Mutations in an antibody Fv designed against ferredoxin

The target is a ferredoxin from Bacillaceae, with the sequence: MMPYFTWVDKETCIACGLCGAIAENVFDYDDEGLAYGKLDCNKGTSPIPTEDEEEFMEAYESCPTESIKKQSSPYR

The starting Fv, numbered sequentially along each chain, is: VH: QVQLKESGPGLVAPSQSLSITCTVSGFSLTISEVHWVRQPPGKGLEWLGVIWIRGRPHYNSALMSRVSISKDNSKSQVFLKMKSLQTDDTAMYYCARTHFDTGVIGGQSLYWGQGTSVTVSS VL: QAVVTQESALTTSPGETVTLTCRSSTGAITDRHFPNWVQEKPDHLFTGLIGGTSNRMPGVPARFSGSLIGDKAALTITGAQTEDEAIYFCALRYKSAWVFGGGTKLTVL

All structures and mutational effects described here come from computation, and none has been measured experimentally.

1. Mutating heavy isoleucine 53 to alanine, heavy arginine 54 to threonine and light lysine 95 to proline is predicted to be severely damaging. In the parent sequence, heavy Ile53 rests against target Pro64, while heavy Arg54 and light Lys95 form salt bridges with target Glu66 and Glu55, respectively. The variant cannot be placed reliably on the target. Removing positive charges from beside an acidic surface is a plausible cause, but the mutations cannot be judged separately.

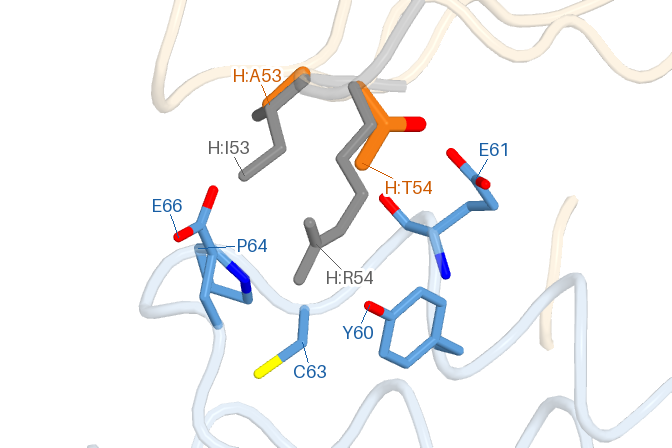
Heavy arginine 54 to threonine and isoleucine 53 to alanine are overlaid on the parent pose near target Tyr60, Glu61, Pro64 and Glu66, with old side chains gray, new ones orange and target residues blue. These views use one predicted model apiece and draw its polar contacts as dashes; only those that persist from model to model count as bonds in the text.

2. Heavy arginine 54 to glycine, on its own, is predicted to weaken binding greatly. Besides pairing with target Glu66, the arginine lies along target Tyr60 and Glu61 and hydrogen-bonds to the Tyr60 backbone. Glycine has no side chain to do this work, and no dependable pose emerges, which suggests that the arginine is an anchor.

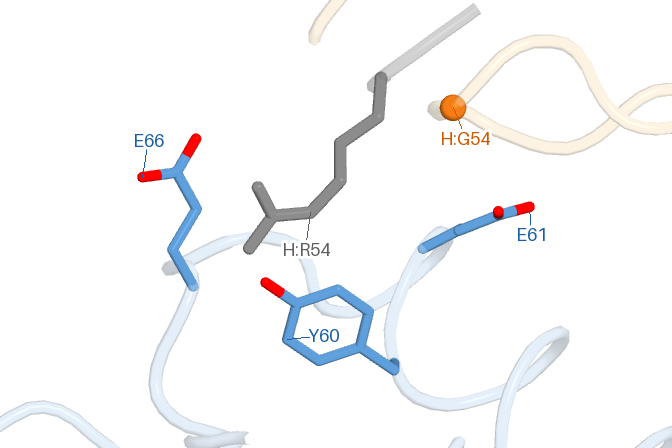
Heavy arginine 54 to glycine is shown with target Tyr60, Glu61 and Glu66.

3. Light serine 96 to glycine is predicted to be damaging. The serine only grazes target Ile22 and Glu58, and the variant's placement is uncertain, so the contacts offer little explanation. Glycine may make the third light-chain loop too flexible.

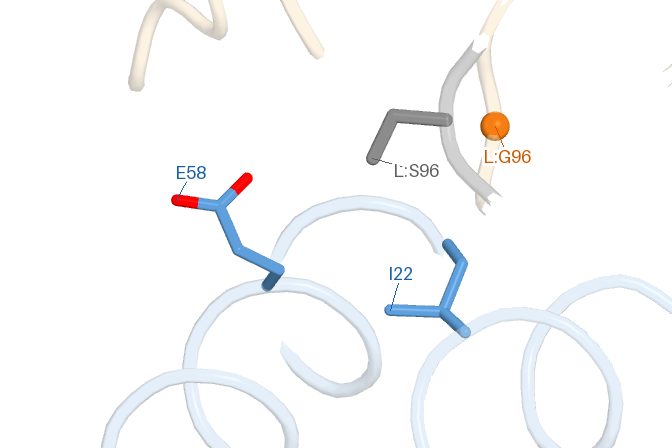
Light serine 96 to glycine is shown beside target Ile22 and Glu58.

4. A variant combining heavy valine 34 to isoleucine, heavy tryptophan 52 to threonine and light serine 96 to asparagine is predicted to weaken binding sharply. Of the original residues, only heavy Trp52 is closely engaged, covering target Ile22, Glu58, Glu61 and Ser62 and hydrogen-bonding to Glu58. Threonine is too small to span this helical surface, making it the likeliest cause, although the mutation is not isolated and the complex is not reliably modelled.

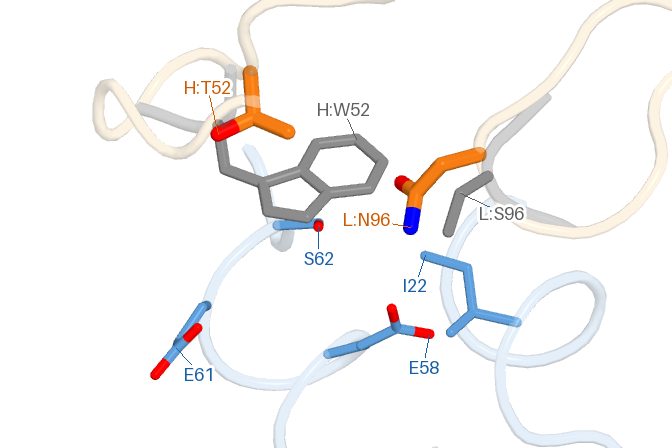
Heavy tryptophan 52 to threonine and light serine 96 to asparagine appear with target Ile22, Glu58, Glu61 and Ser62.

5. Changing heavy valine 104 to methionine is predicted to weaken binding. The valine makes only glancing contact with target Ala15, and the methionine variant has no well-defined binding mode. A short, β-branched residue may help to shape the third heavy-chain loop.

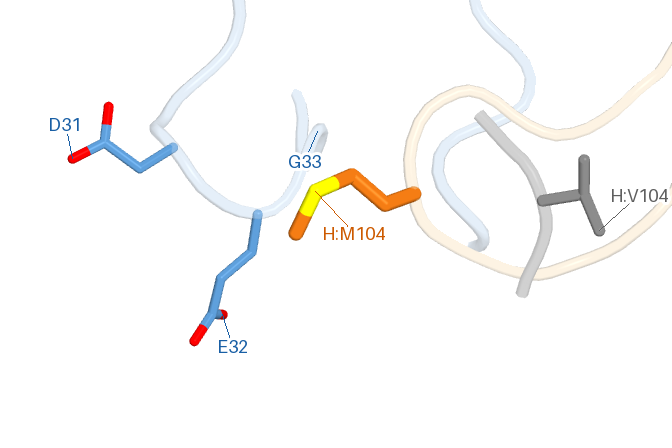
Heavy valine 104 to methionine is overlaid on the parent pose near target Asp31, Glu32 and Gly33.

6. Together, heavy histidine 58 to lysine, heavy phenylalanine 100 to tyrosine and light lysine 95 to isoleucine are predicted to be highly damaging. In the parent sequence, heavy His58 hydrogen-bonds to target Glu58, heavy Phe100 sits on target Cys16, Leu18 and Pro64, and light Lys95 pairs with target Glu55. Isoleucine cannot form that salt bridge, but without a trustworthy pose the share of each mutation is unclear.

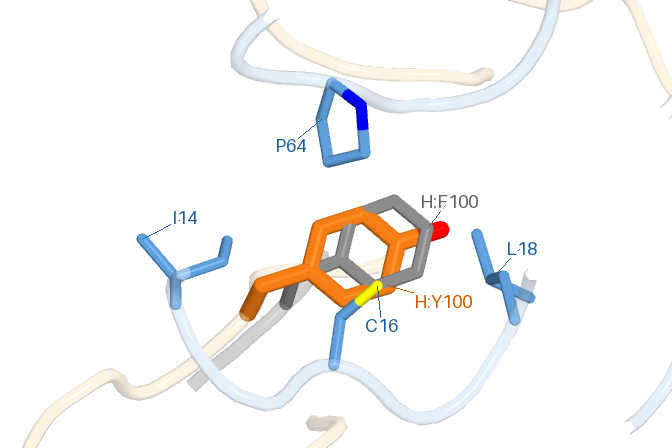
Heavy phenylalanine 100 to tyrosine is shown among target Ile14, Cys16, Leu18 and Pro64.

7. Heavy phenylalanine 100 to tyrosine, on its own, is predicted to be advantageous, and this variant becomes the parent sequence. The ring keeps its place on target Cys16, Leu18 and Pro64. Elsewhere, heavy Trp52 now reaches target Leu18, and heavy Gly106 forms a main-chain hydrogen bond with target Ala15, so the benefit may come from better seating of the loops. The damage in variant 6 therefore probably involves one or both of its other mutations.

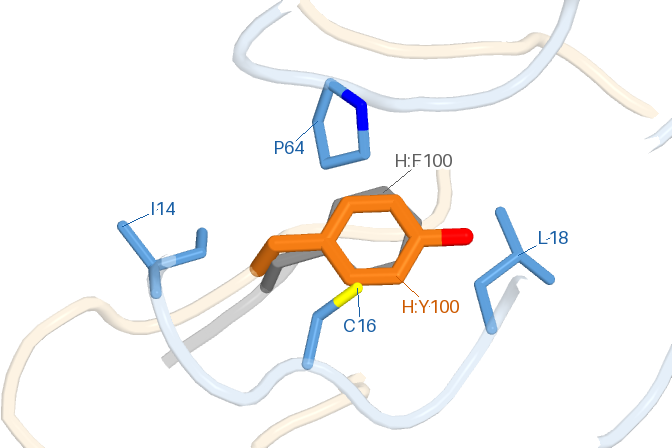
Heavy phenylalanine 100 to tyrosine appears with target Ile14, Cys16, Leu18 and Pro64.

8. Mutation of heavy arginine 56 to tyrosine is predicted to weaken binding greatly. In the current parent sequence, the arginine forms a salt bridge with target Glu54 and runs alongside target Met57, Glu58 and Glu61. Tyrosine retains only the Glu61 contact. A bulky, neutral ring seems a poor match for this cluster of carboxylates.

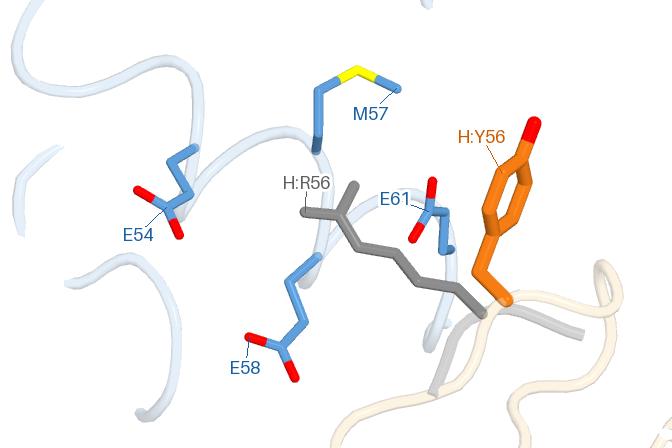
Heavy arginine 56 to tyrosine is shown with target Glu54, Met57, Glu58 and Glu61.

9. The combination of heavy arginine 56 to asparagine, light arginine 93 to lysine and light serine 96 to arginine is predicted to be severely damaging. It removes the charge facing target Glu54 and replaces light Ser96, which in this parent hydrogen-bonds to target Glu58. Light Arg93 merely brushes target Leu18. No convincing pose is found, and although the lost charge echoes variant 8, any of the mutations could contribute.

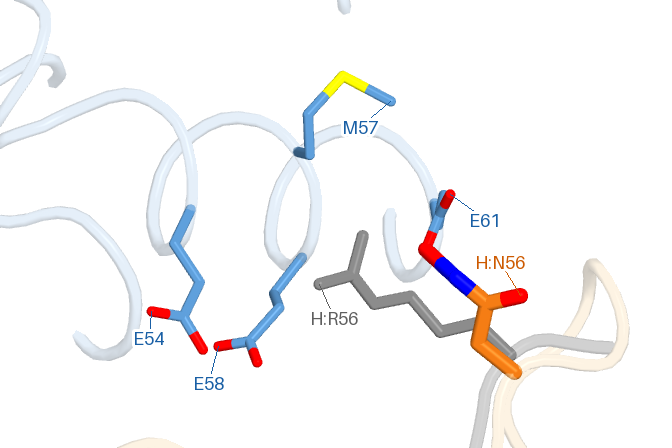
Heavy arginine 56 to asparagine is shown with target Glu54, Met57, Glu58 and Glu61.

10. Heavy valine 104 to leucine is predicted to be damaging. Valine lies at the fringe of target Ile14 and Ala15, whereas leucine presses against target Glu32, an unpromising partner for a hydrocarbon. As with methionine, a longer side chain without β-branching appears to suit this position less well.

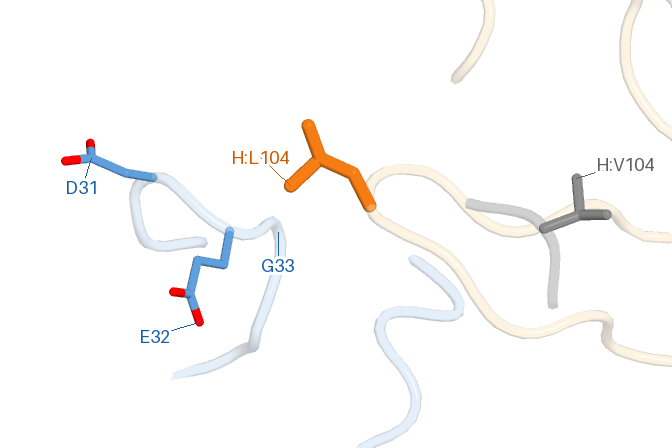
Heavy valine 104 to leucine is shown near target Asp31, Glu32 and Gly33, with the parent overlaid on the variant's pose.

11. Changing light phenylalanine 34 to leucine is predicted to weaken binding. The ring lies against target Gly17, while leucine scarcely reaches target Cys16 and Gly17. Glycine leaves the backbone exposed, and a broad, flat ring probably covers it better in this setting.

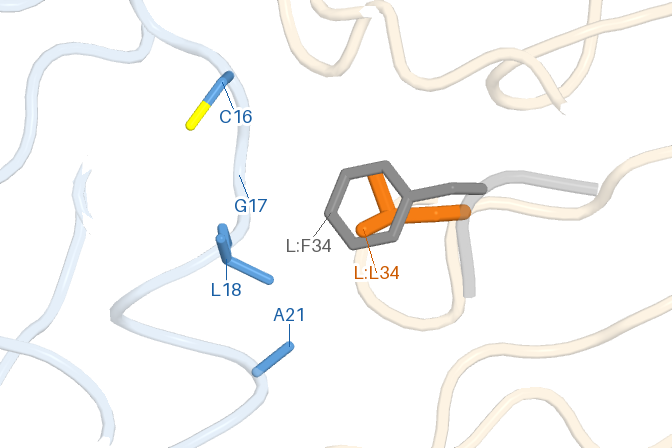
Light phenylalanine 34 to leucine is shown with target Cys16, Gly17, Leu18 and Ala21.

12. Mutation of heavy arginine 56 to lysine is predicted to strengthen binding and is carried forward. Lysine keeps contact with target Glu61 but gives up target Met57, Glu58 and the Glu54 salt bridge, while light Lys95 gains contact with target Ile22. These changes do not readily explain the improvement. Since tyrosine loses the same contacts and fares far worse, a flexible, positively charged side chain may matter more here than any particular salt bridge.

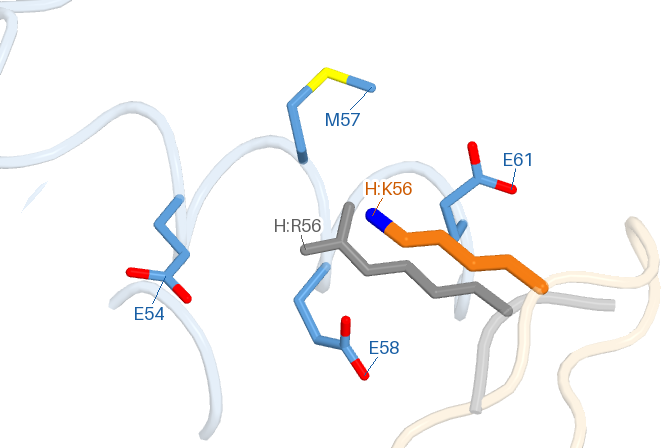
Heavy arginine 56 to lysine is shown with target Glu54, Met57, Glu58 and Glu61.

13. Light phenylalanine 34 to leucine, made in the parent sequence carrying heavy Lys56, is predicted to be damaging. Firm contact with target Gly17 again gives way to a marginal approach to target Cys16 and Gly17. Heavy Tyr100 picks up target Ile14, but this apparently does not compensate.

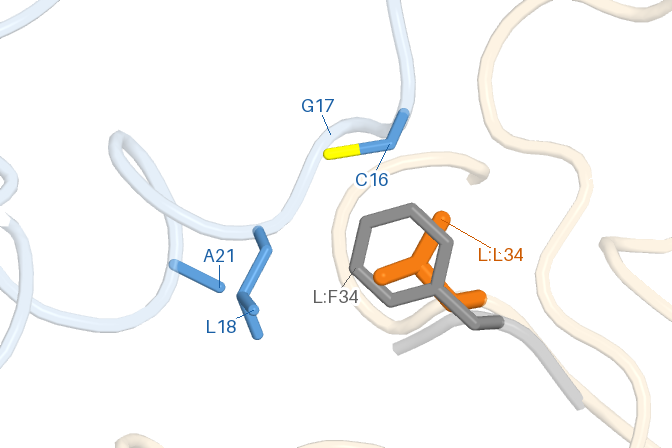
Light phenylalanine 34 to leucine appears beside target Cys16, Gly17, Leu18 and Ala21.

14. A variant with heavy histidine 58 to tryptophan, heavy tyrosine 100 to leucine and light arginine 93 to glutamine is predicted to weaken binding sharply. Heavy Trp58 preserves the hydrogen bond to target Glu58. Heavy Leu100 touches target Ile14 and Cys16 but leaves Leu18 and Pro64, and light Gln93 largely withdraws from target Leu18, against which the arginine rests in this parent. The heavy Trp52 and Gly106 contacts gained in variant 7 also disappear, though new ones form elsewhere. The pattern suggests, without isolating it, a need for an aromatic ring at heavy position 100.

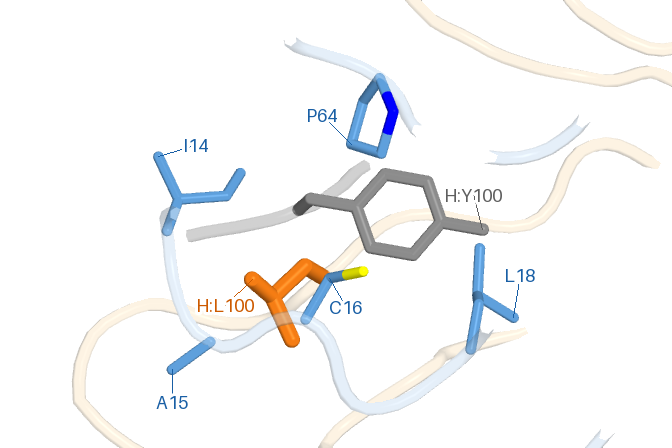
Heavy tyrosine 100 to leucine is shown among target Ile14, Ala15, Cys16, Leu18 and Pro64.

15. Together, heavy isoleucine 105 to phenylalanine, light phenylalanine 34 to leucine and light arginine 93 to leucine are predicted to be advantageous, and all enter the parent sequence. Whereas heavy Ile105 only skims the target, the new ring lies across target Gly17, Tyr29 and Gly33. Light Leu34 now maintains contact with target Gly17, and light position 93 exchanges target Leu18 for Ala21. Better nonpolar packing may outweigh the loss of the hydrogen bonds from heavy His58 and light Ser96 to target Glu58. No single mutation can be credited, and light Leu34, unfavorable alone, may be either accommodated or simply offset by the others.

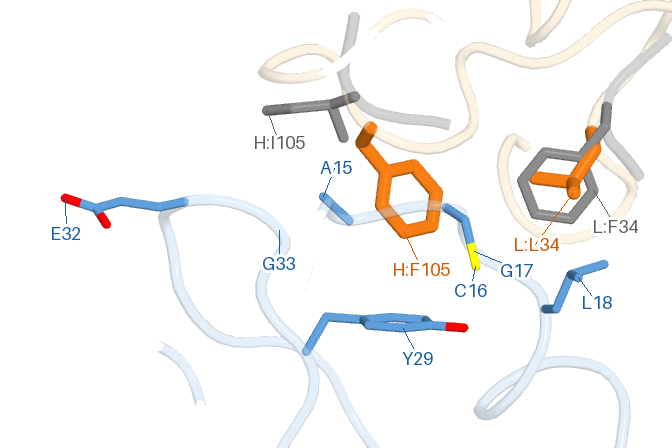
Heavy isoleucine 105 to phenylalanine and light phenylalanine 34 to leucine appear with target Ala15, Gly17, Tyr29, Glu32 and Gly33.

16. Heavy phenylalanine 105 to leucine is predicted to weaken binding. Leucine still meets target Tyr29 and Gly33 but trades Gly17 for Ala15. Light Leu93 loses target Ala21, although light Arg32 gains a hydrogen bond to the backbone of target Gly20. An aromatic face seems to fit this glycine-lined patch better than a branched aliphatic group does.

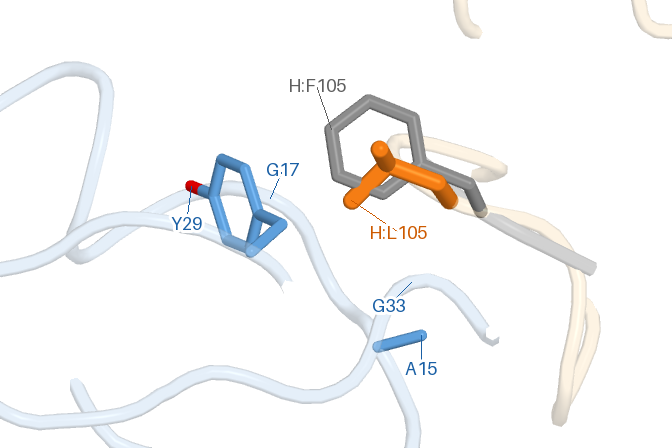
Heavy phenylalanine 105 to leucine is shown with target Ala15, Gly17, Tyr29 and Gly33.

The best design overall is variant 15, which carries heavy Lys56, Tyr100 and Phe105 with light Leu34 and Leu93. Relative to the starting Fv, these mutations together are predicted to strengthen binding greatly, and the interface is modelled with confidence.

Its sequence is: VH: QVQLKESGPGLVAPSQSLSITCTVSGFSLTISEVHWVRQPPGKGLEWLGVIWIRGKPHYNSALMSRVSISKDNSKSQVFLKMKSLQTDDTAMYYCARTHYDTGVFGGQSLYWGQGTSVTVSS VL: QAVVTQESALTTSPGETVTLTCRSSTGAITDRHLPNWVQEKPDHLFTGLIGGTSNRMPGVPARFSGSLIGDKAALTITGAQTEDEAIYFCALLYKSAWVFGGGTKLTVL

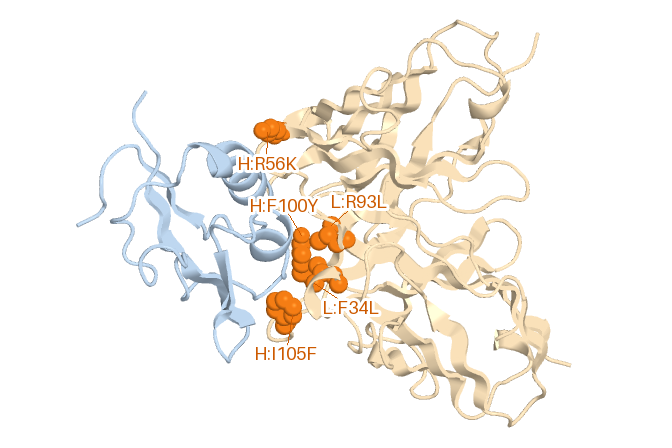
The whole final complex is shown with the target pale blue, the binder pale orange and the side chains that differ from the start as orange spheres.

Against this ferredoxin, the predictions favor aromatic rings on the nonpolar patches and exposed backbone, with positive charges facing the acidic residues. In the heavy chain, Trp52 lies between target Leu18 and the helix bearing Glu58, Tyr100 covers target Ile14, Cys16 and Pro64, and Phe105 covers target Gly17, Tyr29 and Gly33. Heavy Gly106 and Gln108 hydrogen-bond to the target backbone at Ala15 and Cys16. Among the charges, heavy Arg54 pairs with target Glu66, light Lys95 with target Glu24 and Glu55, and light Arg32 with target Asp28, while lysine is the best residue tried at heavy position 56, near target Glu61.

The predictions disfavor removing the charge at heavy position 54 or 56, lengthening heavy Val104, replacing heavy Phe105 with leucine and placing glycine at light position 96. Shrinking heavy Trp52 or Tyr100, replacing heavy His58 and neutralizing light Lys95 also look risky, though that evidence comes only from combined mutations. Leucine at light position 34 appears in a favored design only alongside heavy Phe105 and light Leu93.